Minibinder designs against a probable ferredoxin from Blastopirellula

Target sequence: MPNWVRVAAISEVPADGGLERVVAGRIIGLFCVDDRYFAIDGICAHQGGPVGKGGICGAIVTCPWHGWQYDVTSGKHELSEIRQQTFPVERRGDDLFVDMEERS

Starting binder, 71 residues: NPYLFEFLKKLLEILKMDISKEEKKELLREIQKTYVEVIREYVRNGGDYEIYKKVDDEATKAMRELERQLQ

Modelled complex:
């Protein structure tokens, strides 16, 4: 059963980086790519850096600590099997909602 | 949460140590092994985001300086 939570206004999401939000006991990074919105785990799976507020180029976010790069649309790290968890995002008017339902 | 501050304390100690680059890299790897879970546990248990943010901002500064030393 989905758990949709309002996380931000669309205007709050930077064009060139992530917006960090605490949602349902987790830190989430929100990103805009080609007028679409994506949410990933904001804590870098590599070593805990704040990837949720990393700089983004196209769909690729760069963690500020060690420069690990993830595709925000899929959570994939290009050079390993490591992935950031992703979360469904819905735009509802000028607001963004994220489905925080656990799927494990 | 004492574990958040403990990570930052250890990171700052490594930064100041007069030891080789390779020794610093090894110590850094050791303290980072558990930090992801420390953050996740803190936030999961309702920890104050502003406290996390302050610790993380300082840790990021220290990480940037340490990466510069290790080049």
């Amino acid at each position: 059963m989905p758990n949709w939570v309002r996380v931000a206004a669309i205007s709050e999401v930077p064009a060139d980086g992530g917006l960090e939000r605490v949602v349902a006991g987790r830190i989430i990074g929100l990103f805009c790519v080609d007028d679409r919105y994506f949410a990933i785990d904001g804590i870098c799976a590599h070593q805990g850096g704040p990837v949720g507020k990393g700089g983004i180029c196209g769909a690729i976010v760069t963690c500020p600590w060690h420069g690990w790069q993830y595709d925000v649309t899929s959570g994939k790290h290009e050079l390993s099997e490591i992935r950031q968890q992703t979360f469904p995002v819905e735009r509802r008017g000028d607001d963004l909602f994220v489905d925080m339902e656990e799927r494990s | 949460n004492p574990y958040l501050f403990e990570f930052l304390k250890k990171l700052l100690e490594i930064l100041k140590m007069d030891i080789s680059k390779e020794e610093k890299k090894e110590l850094l790897r050791e303290i980072q092994k558990t930090y992801v879970e420390v953050i996740r546990e803190y936030v999961r248990n309702g920890g104050d985001y502003e406290i996390y943010k302050k610790v993380d901002d300082e840790a990021t500064k220290a990480m940037r300086e340490l990466e510069r030393q290790l080049q």

The site spans target strand residues, including Glu20, Val22, Ile27 and Asp41, and loops carrying Ile43, Gln47, Pro50, Lys53, Trp65 and His66. Binder helices 2 and 3 make most contacts, while helix 1 contributes Phe7. All structures and outcomes here are computed, with no binding measurements behind them. Each design is built from and compared with the reference, the best binder so far.

1. p.Tyr49Ile + p.Thr60Asp. In helix 3, Tyr49 hydrogen-bonds to target Glu20 and rests against target Val22, while Thr60 hydrogen-bonds to and leans on target Trp65. The design scores far below the reference. No reliable bound arrangement emerges, so contacts cannot show which replacement matters.

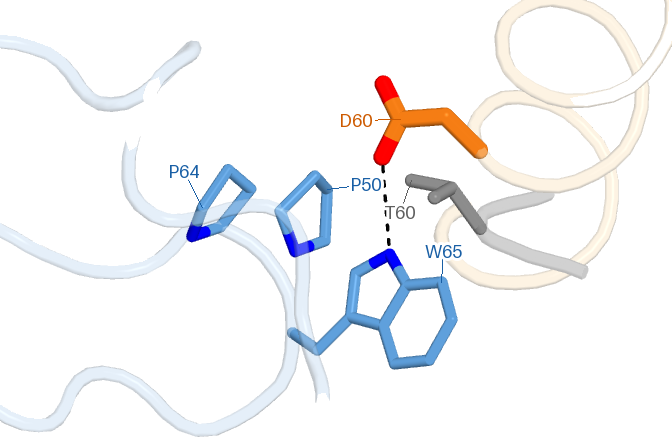
Binder p.Thr60Asp near target Pro50, Pro64 and Trp65, with the old side chain gray, the new one orange and target residues blue. Here and below, any dashes link polar atoms that lie close in one sampled model; the text follows the consensus of the predictions, so the two can differ.

2. p.Tyr49Arg + p.Glu67Val. Tyr49 sits on target Glu20 and Val22; Glu67, late in helix 3, grazes target Trp65 and His66. Computed binding goes down sharply. The binder's placement is uncertain, though the result suggests that offering target Glu20 a positive charge is not enough.

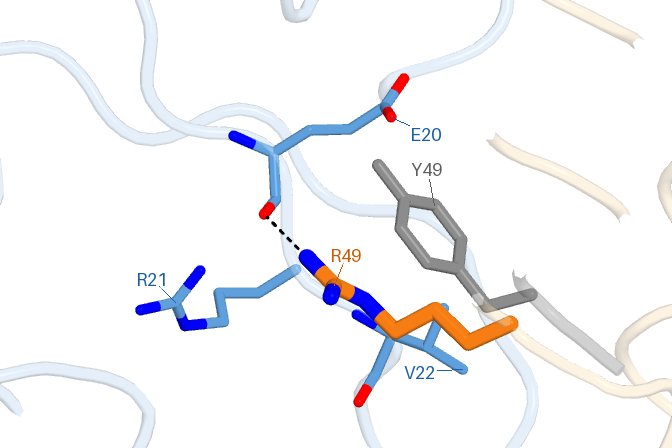
Binder p.Tyr49Arg beside target Glu20, Arg21 and Val22.

3. p.Gln32Lys + p.Glu67Asn. Gln32, in helix 2, lies against target Gln47, and Glu67 skims target Trp65 and His66. Predicted binding is essentially unchanged. Lys32 hydrogen-bonds to target Gln47 and His66, and Asn67 to the backbone of target Trp65. These bonds may only repay the cost of displacing water, or the replacements may offset each other.

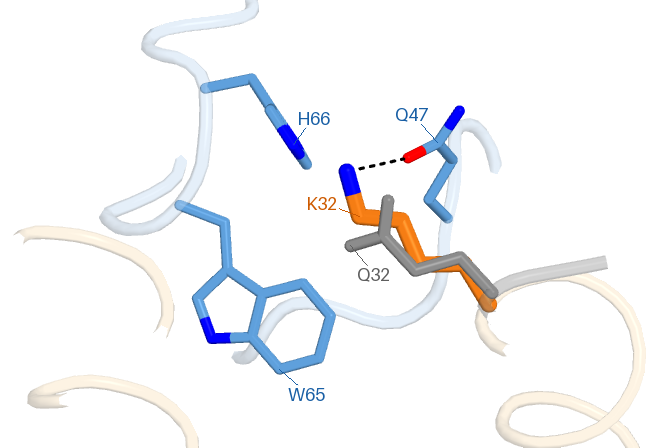
Binder p.Gln32Lys with target Gln47, Trp65 and His66.

4. p.Asp56Ser. Asp56, in helix 3, touches target Pro50 and forms a salt bridge with target Lys53. The predicted effect is positive, and this design becomes the reference. Ser56 only brushes that proline, while binder Arg40 gains contact with target Ile43. Holding a charge against a nonpolar ring may cost more than the salt bridge returns.

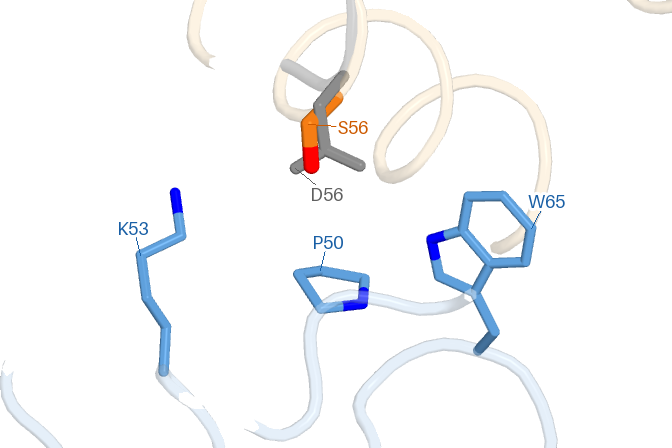
Binder p.Asp56Ser near target Pro50, Lys53 and Trp65.

5. p.Tyr52Phe + p.Thr60Ile. Tyr52, in helix 3, rests on target Ile27, and Thr60 hydrogen-bonds to target Trp65. This design is far inferior by the score. Both replacements remove a hydroxyl, a plausible cause, but no dependable model of the complex is available to check this.

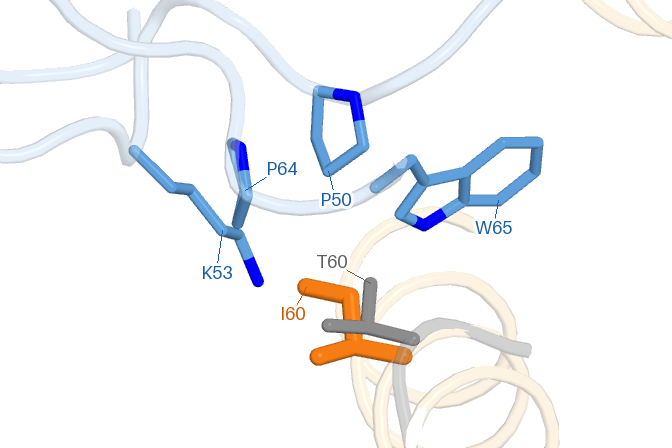
Binder p.Thr60Ile among target Pro50, Lys53, Pro64 and Trp65.

6. p.Met63Leu. Met63, in helix 3, lies across target Trp65 and His66. The design scores about level with the reference, which stays. Leu63 keeps only the tryptophan contact, suggesting that touching the histidine from here is dispensable.

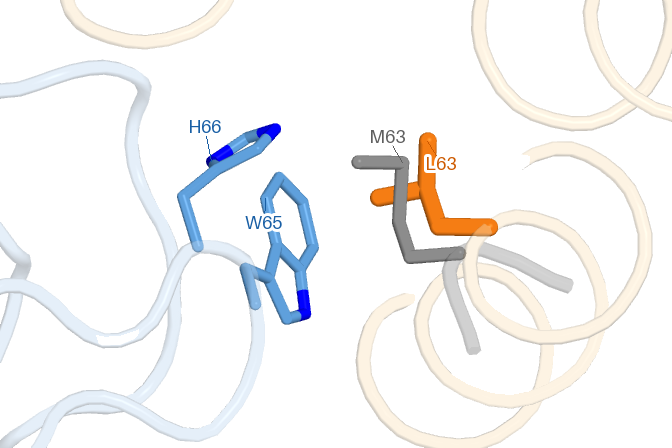
Binder p.Met63Leu beside target Trp65 and His66.

7. p.Lys33Arg. Lys33, in helix 2, has no consistent partner on the target. The predicted effect is neutral. Arg33 finds none either, as seems reasonable for an exchange of positive side chains outside the main interface.

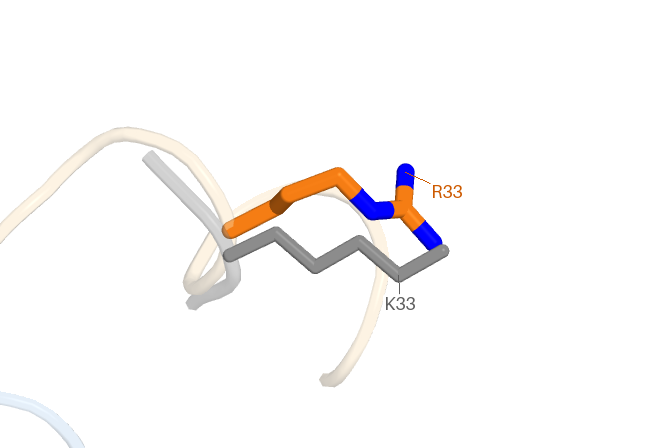
Binder p.Lys33Arg, with no target residue near enough to draw.

8. p.Thr60Ile. Thr60 meets target Trp65 through both packing and a hydrogen bond. The replacement is predicted to diminish binding. Ile60 settles against target Pro50 and Pro64 instead. New hydrogen bonds from binder Tyr52 and Ser56 to target Glu20 and Lys53, respectively, apparently fail to make up for leaving the tryptophan. The larger drop in design 5 suggests that the Tyr52 hydroxyl also matters, at least alongside Ile60.

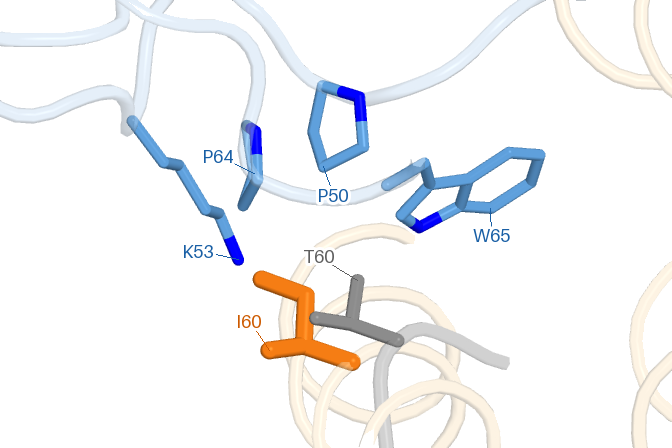
Binder p.Thr60Ile with target Pro50, Lys53, Pro64 and Trp65.

9. p.Arg44Leu + p.Asp57Glu. Arg44, in helix 2, shares a backbone hydrogen bond with target Gly25; Asp57, in helix 3, forms a salt bridge with target Lys53. Computed binding goes down. Both links disappear, as does the packing of binder Arg40 against target Ile43. Glutamate keeps the charge but may be too long for the bridge, although either replacement could be responsible.

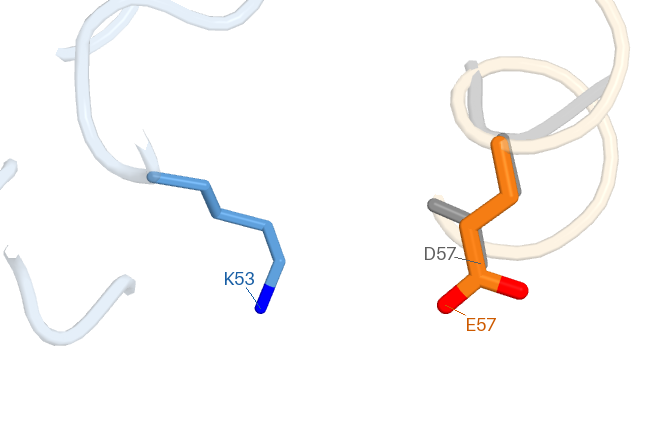
Binder p.Asp57Glu near target Lys53.

10. p.Arg29Asp + p.Gln32Glu. In helix 2, Arg29 has no lasting target contact, while Gln32 touches target Gln47. The design scores above the reference and replaces it. Asp29 hydrogen-bonds to target Gln47, and Glu32 lies against both that residue and target His66, hydrogen-bonding to the latter. Binder Met63 loses its histidine contact. Carboxylates plausibly suit these hydrogen-bond donors, but the credit belongs to the pair.

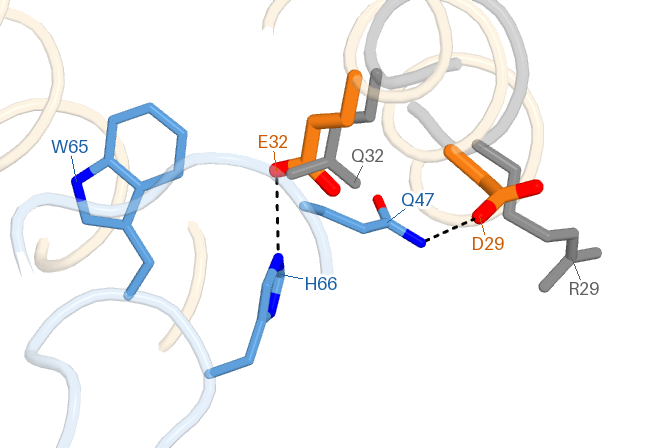
Binder p.Arg29Asp + p.Gln32Glu with target Gln47, Trp65 and His66.

11. p.Ala62Ile. Ala62, in helix 3, makes no regular contact with the target. The replacement is predicted to boost binding and is carried forward. Ile62 also stays off the target, but binder Val36 now meets target Gly48, and binder Tyr52 hydrogen-bonds to target Glu20. The effect looks indirect, perhaps through altered packing between the binder's helices.

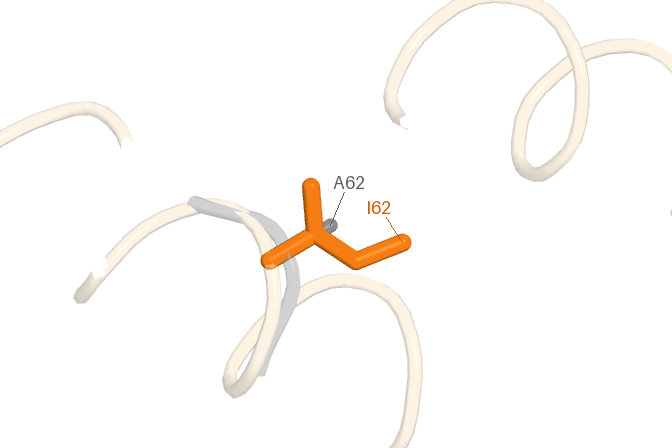
Binder p.Ala62Ile, with no target residue within drawing range.

12. p.Met63Gln. Met63 now contacts only target Trp65. Computed binding holds about steady, and methionine stays. Gln63 rests on the same ring, so a polar side chain of similar length seems tolerated.

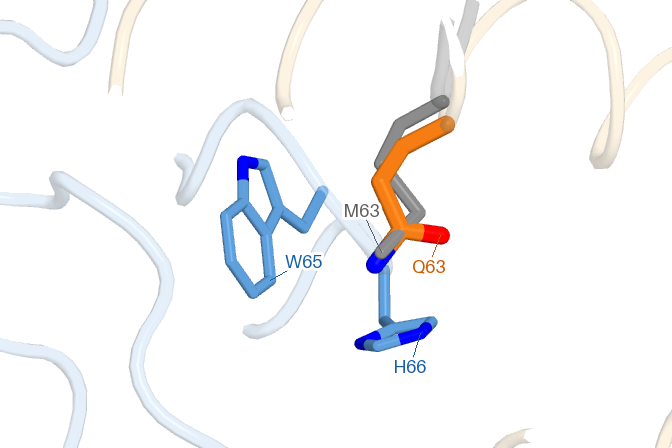
Binder p.Met63Gln near target Trp65 and His66.

13. p.Phe7Val + p.Arg40Phe. Phe7 leans on target Trp65. Arg40, in helix 2, forms a salt bridge with target Asp41 and lies along target Ile43, hydrogen-bonding to its backbone. The predicted effect is negative. Neither new residue maintains a target contact, and binder Tyr35 and Val36 lose target Gly48. Valine probably lacks the reach and phenylalanine the polar groups, though their shares cannot be separated.

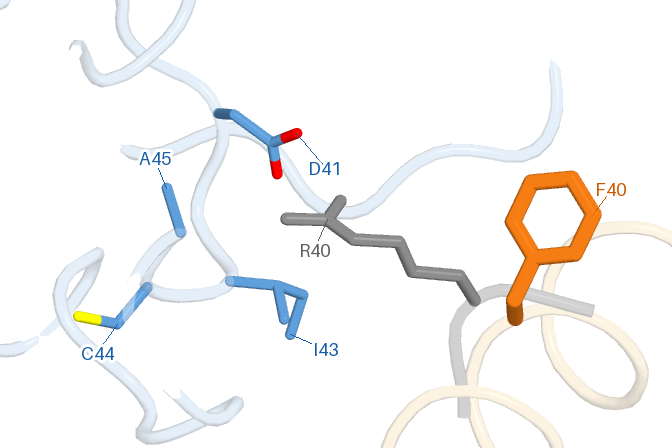
Binder p.Arg40Phe beside target Asp41, Ile43, Cys44 and Ala45.

14. p.Met63Leu + p.Glu67Asn. Met63 sits against target Trp65, while Glu67 now has no stable target partner. Superior by the score, this design becomes the reference. Leu63 keeps the tryptophan contact, Asn67 hydrogen-bonds to that residue's backbone, and binder Glu32 also reaches it. These replacements appear in neutral designs 6 and 3, respectively, so the gain may depend on their pairing or on the changed surroundings.

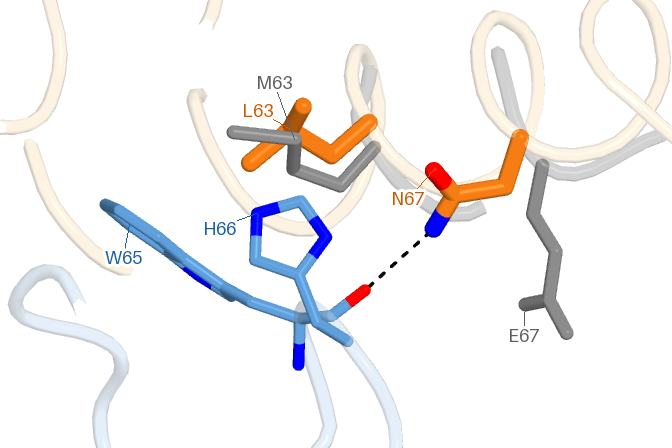
Binder p.Met63Leu + p.Glu67Asn with target Trp65 and His66.

15. p.Lys33Arg + p.Tyr49Asp. Lys33 just reaches target Gln47; Tyr49 covers target Glu20, Val22 and Ile27, hydrogen-bonding to the glutamate. The design scores below the reference. Arg33 remains marginal, Asp49 keeps only target Val22, and several helix 2 contacts lapse. Given the neutral design 7, Asp49 is the likelier cause, since it removes a ring and puts a negative charge near target Glu20.

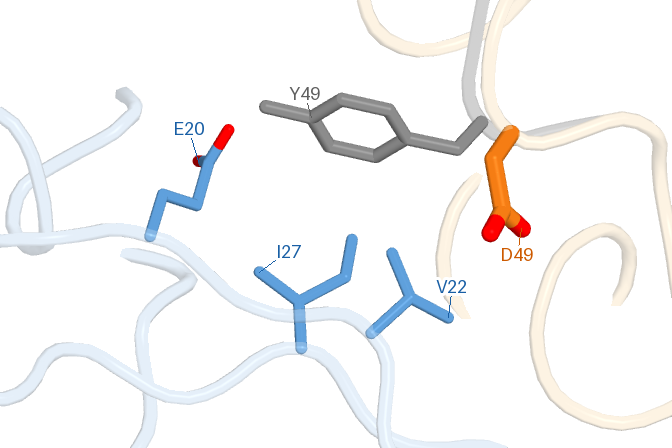
Binder p.Tyr49Asp near target Glu20, Val22 and Ile27.

16. p.Ile39Val. Ile39, in helix 2, presses against target Ile43. Predicted binding is about the same, so the reference stands. Val39 preserves the contact, suggesting that the extra methyl group contributes little.

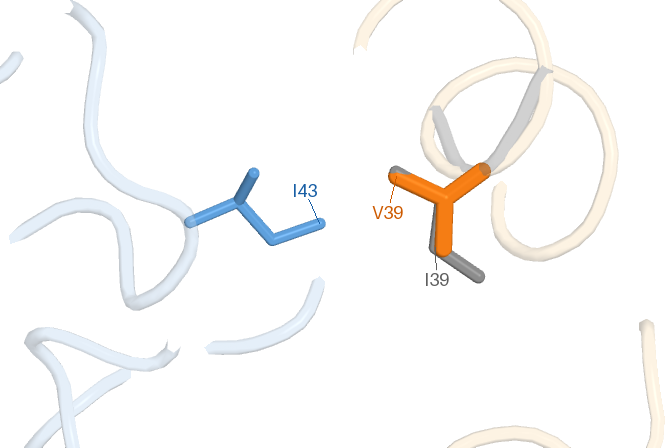
Binder p.Ile39Val beside target Ile43.

17. p.Leu63Val. Leu63 lies on target Trp65. Computed binding goes down. Val63 still touches the tryptophan, and binder Arg64 and Asn67 gain hydrogen bonds to the target's Pro64 backbone and His66, respectively, so the contacts do not explain the loss. A short, beta-branched side chain may fit the ring or the helix less well.

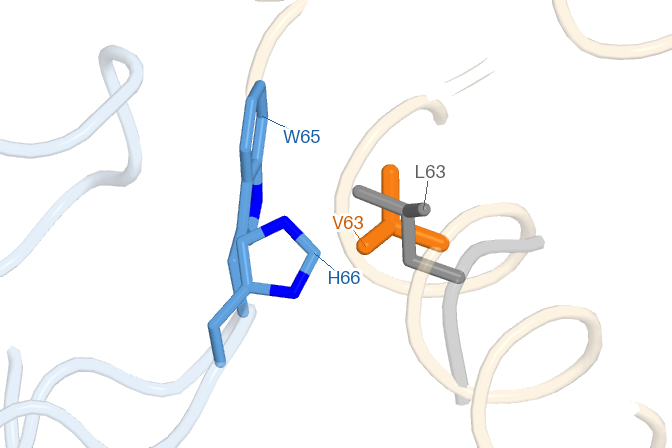
Binder p.Leu63Val with target Trp65 and His66.

The best overall is design 14, with predicted binding far above the start and a confidently modelled interface. It carries p.Arg29Asp + p.Gln32Glu + p.Asp56Ser + p.Ala62Ile + p.Met63Leu + p.Glu67Asn.

Final sequence: NPYLFEFLKKLLEILKMDISKEEKKELLDEIEKTYVEVIREYVRNGGDYEIYKKVSDEATKILRELNRQLQ

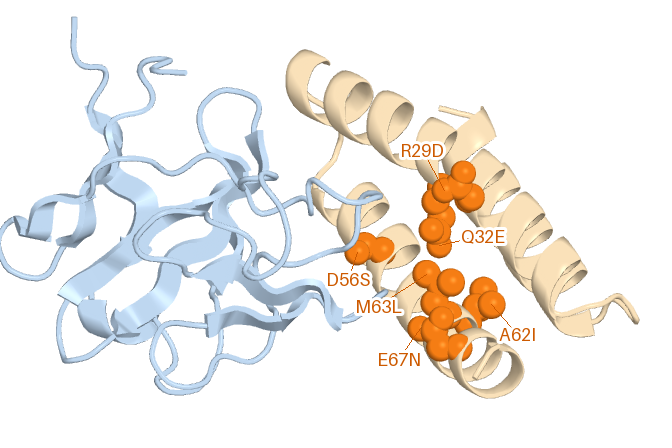
The whole final complex, with the target pale blue, the binder pale orange and side chains that differ from the start as orange spheres.

The predictions favor a binder that surrounds target Trp65 with aromatic Phe7 and Tyr35, hydrogen-bonding Thr60 and Asn67, and a side chain longer than valine at position 63. They favor the acidic pair Asp29 and Glu32 facing target Gln47 and His66, and tyrosines 49 and 52 offering rings and hydroxyls to the target strands around Glu20. The best model retains salt bridges from binder Arg40 to target Asp41 and from binder Asp57 to target Lys53. Within the binder, serine is preferred to aspartate at 56 and isoleucine to alanine at 62, while isoleucine or valine serves at 39. The predictions disfavor Ile60 and Val63 individually. They also argue against the replacements tried at 7, 40, 44, 49, 52 and 57, though that evidence comes only from paired changes.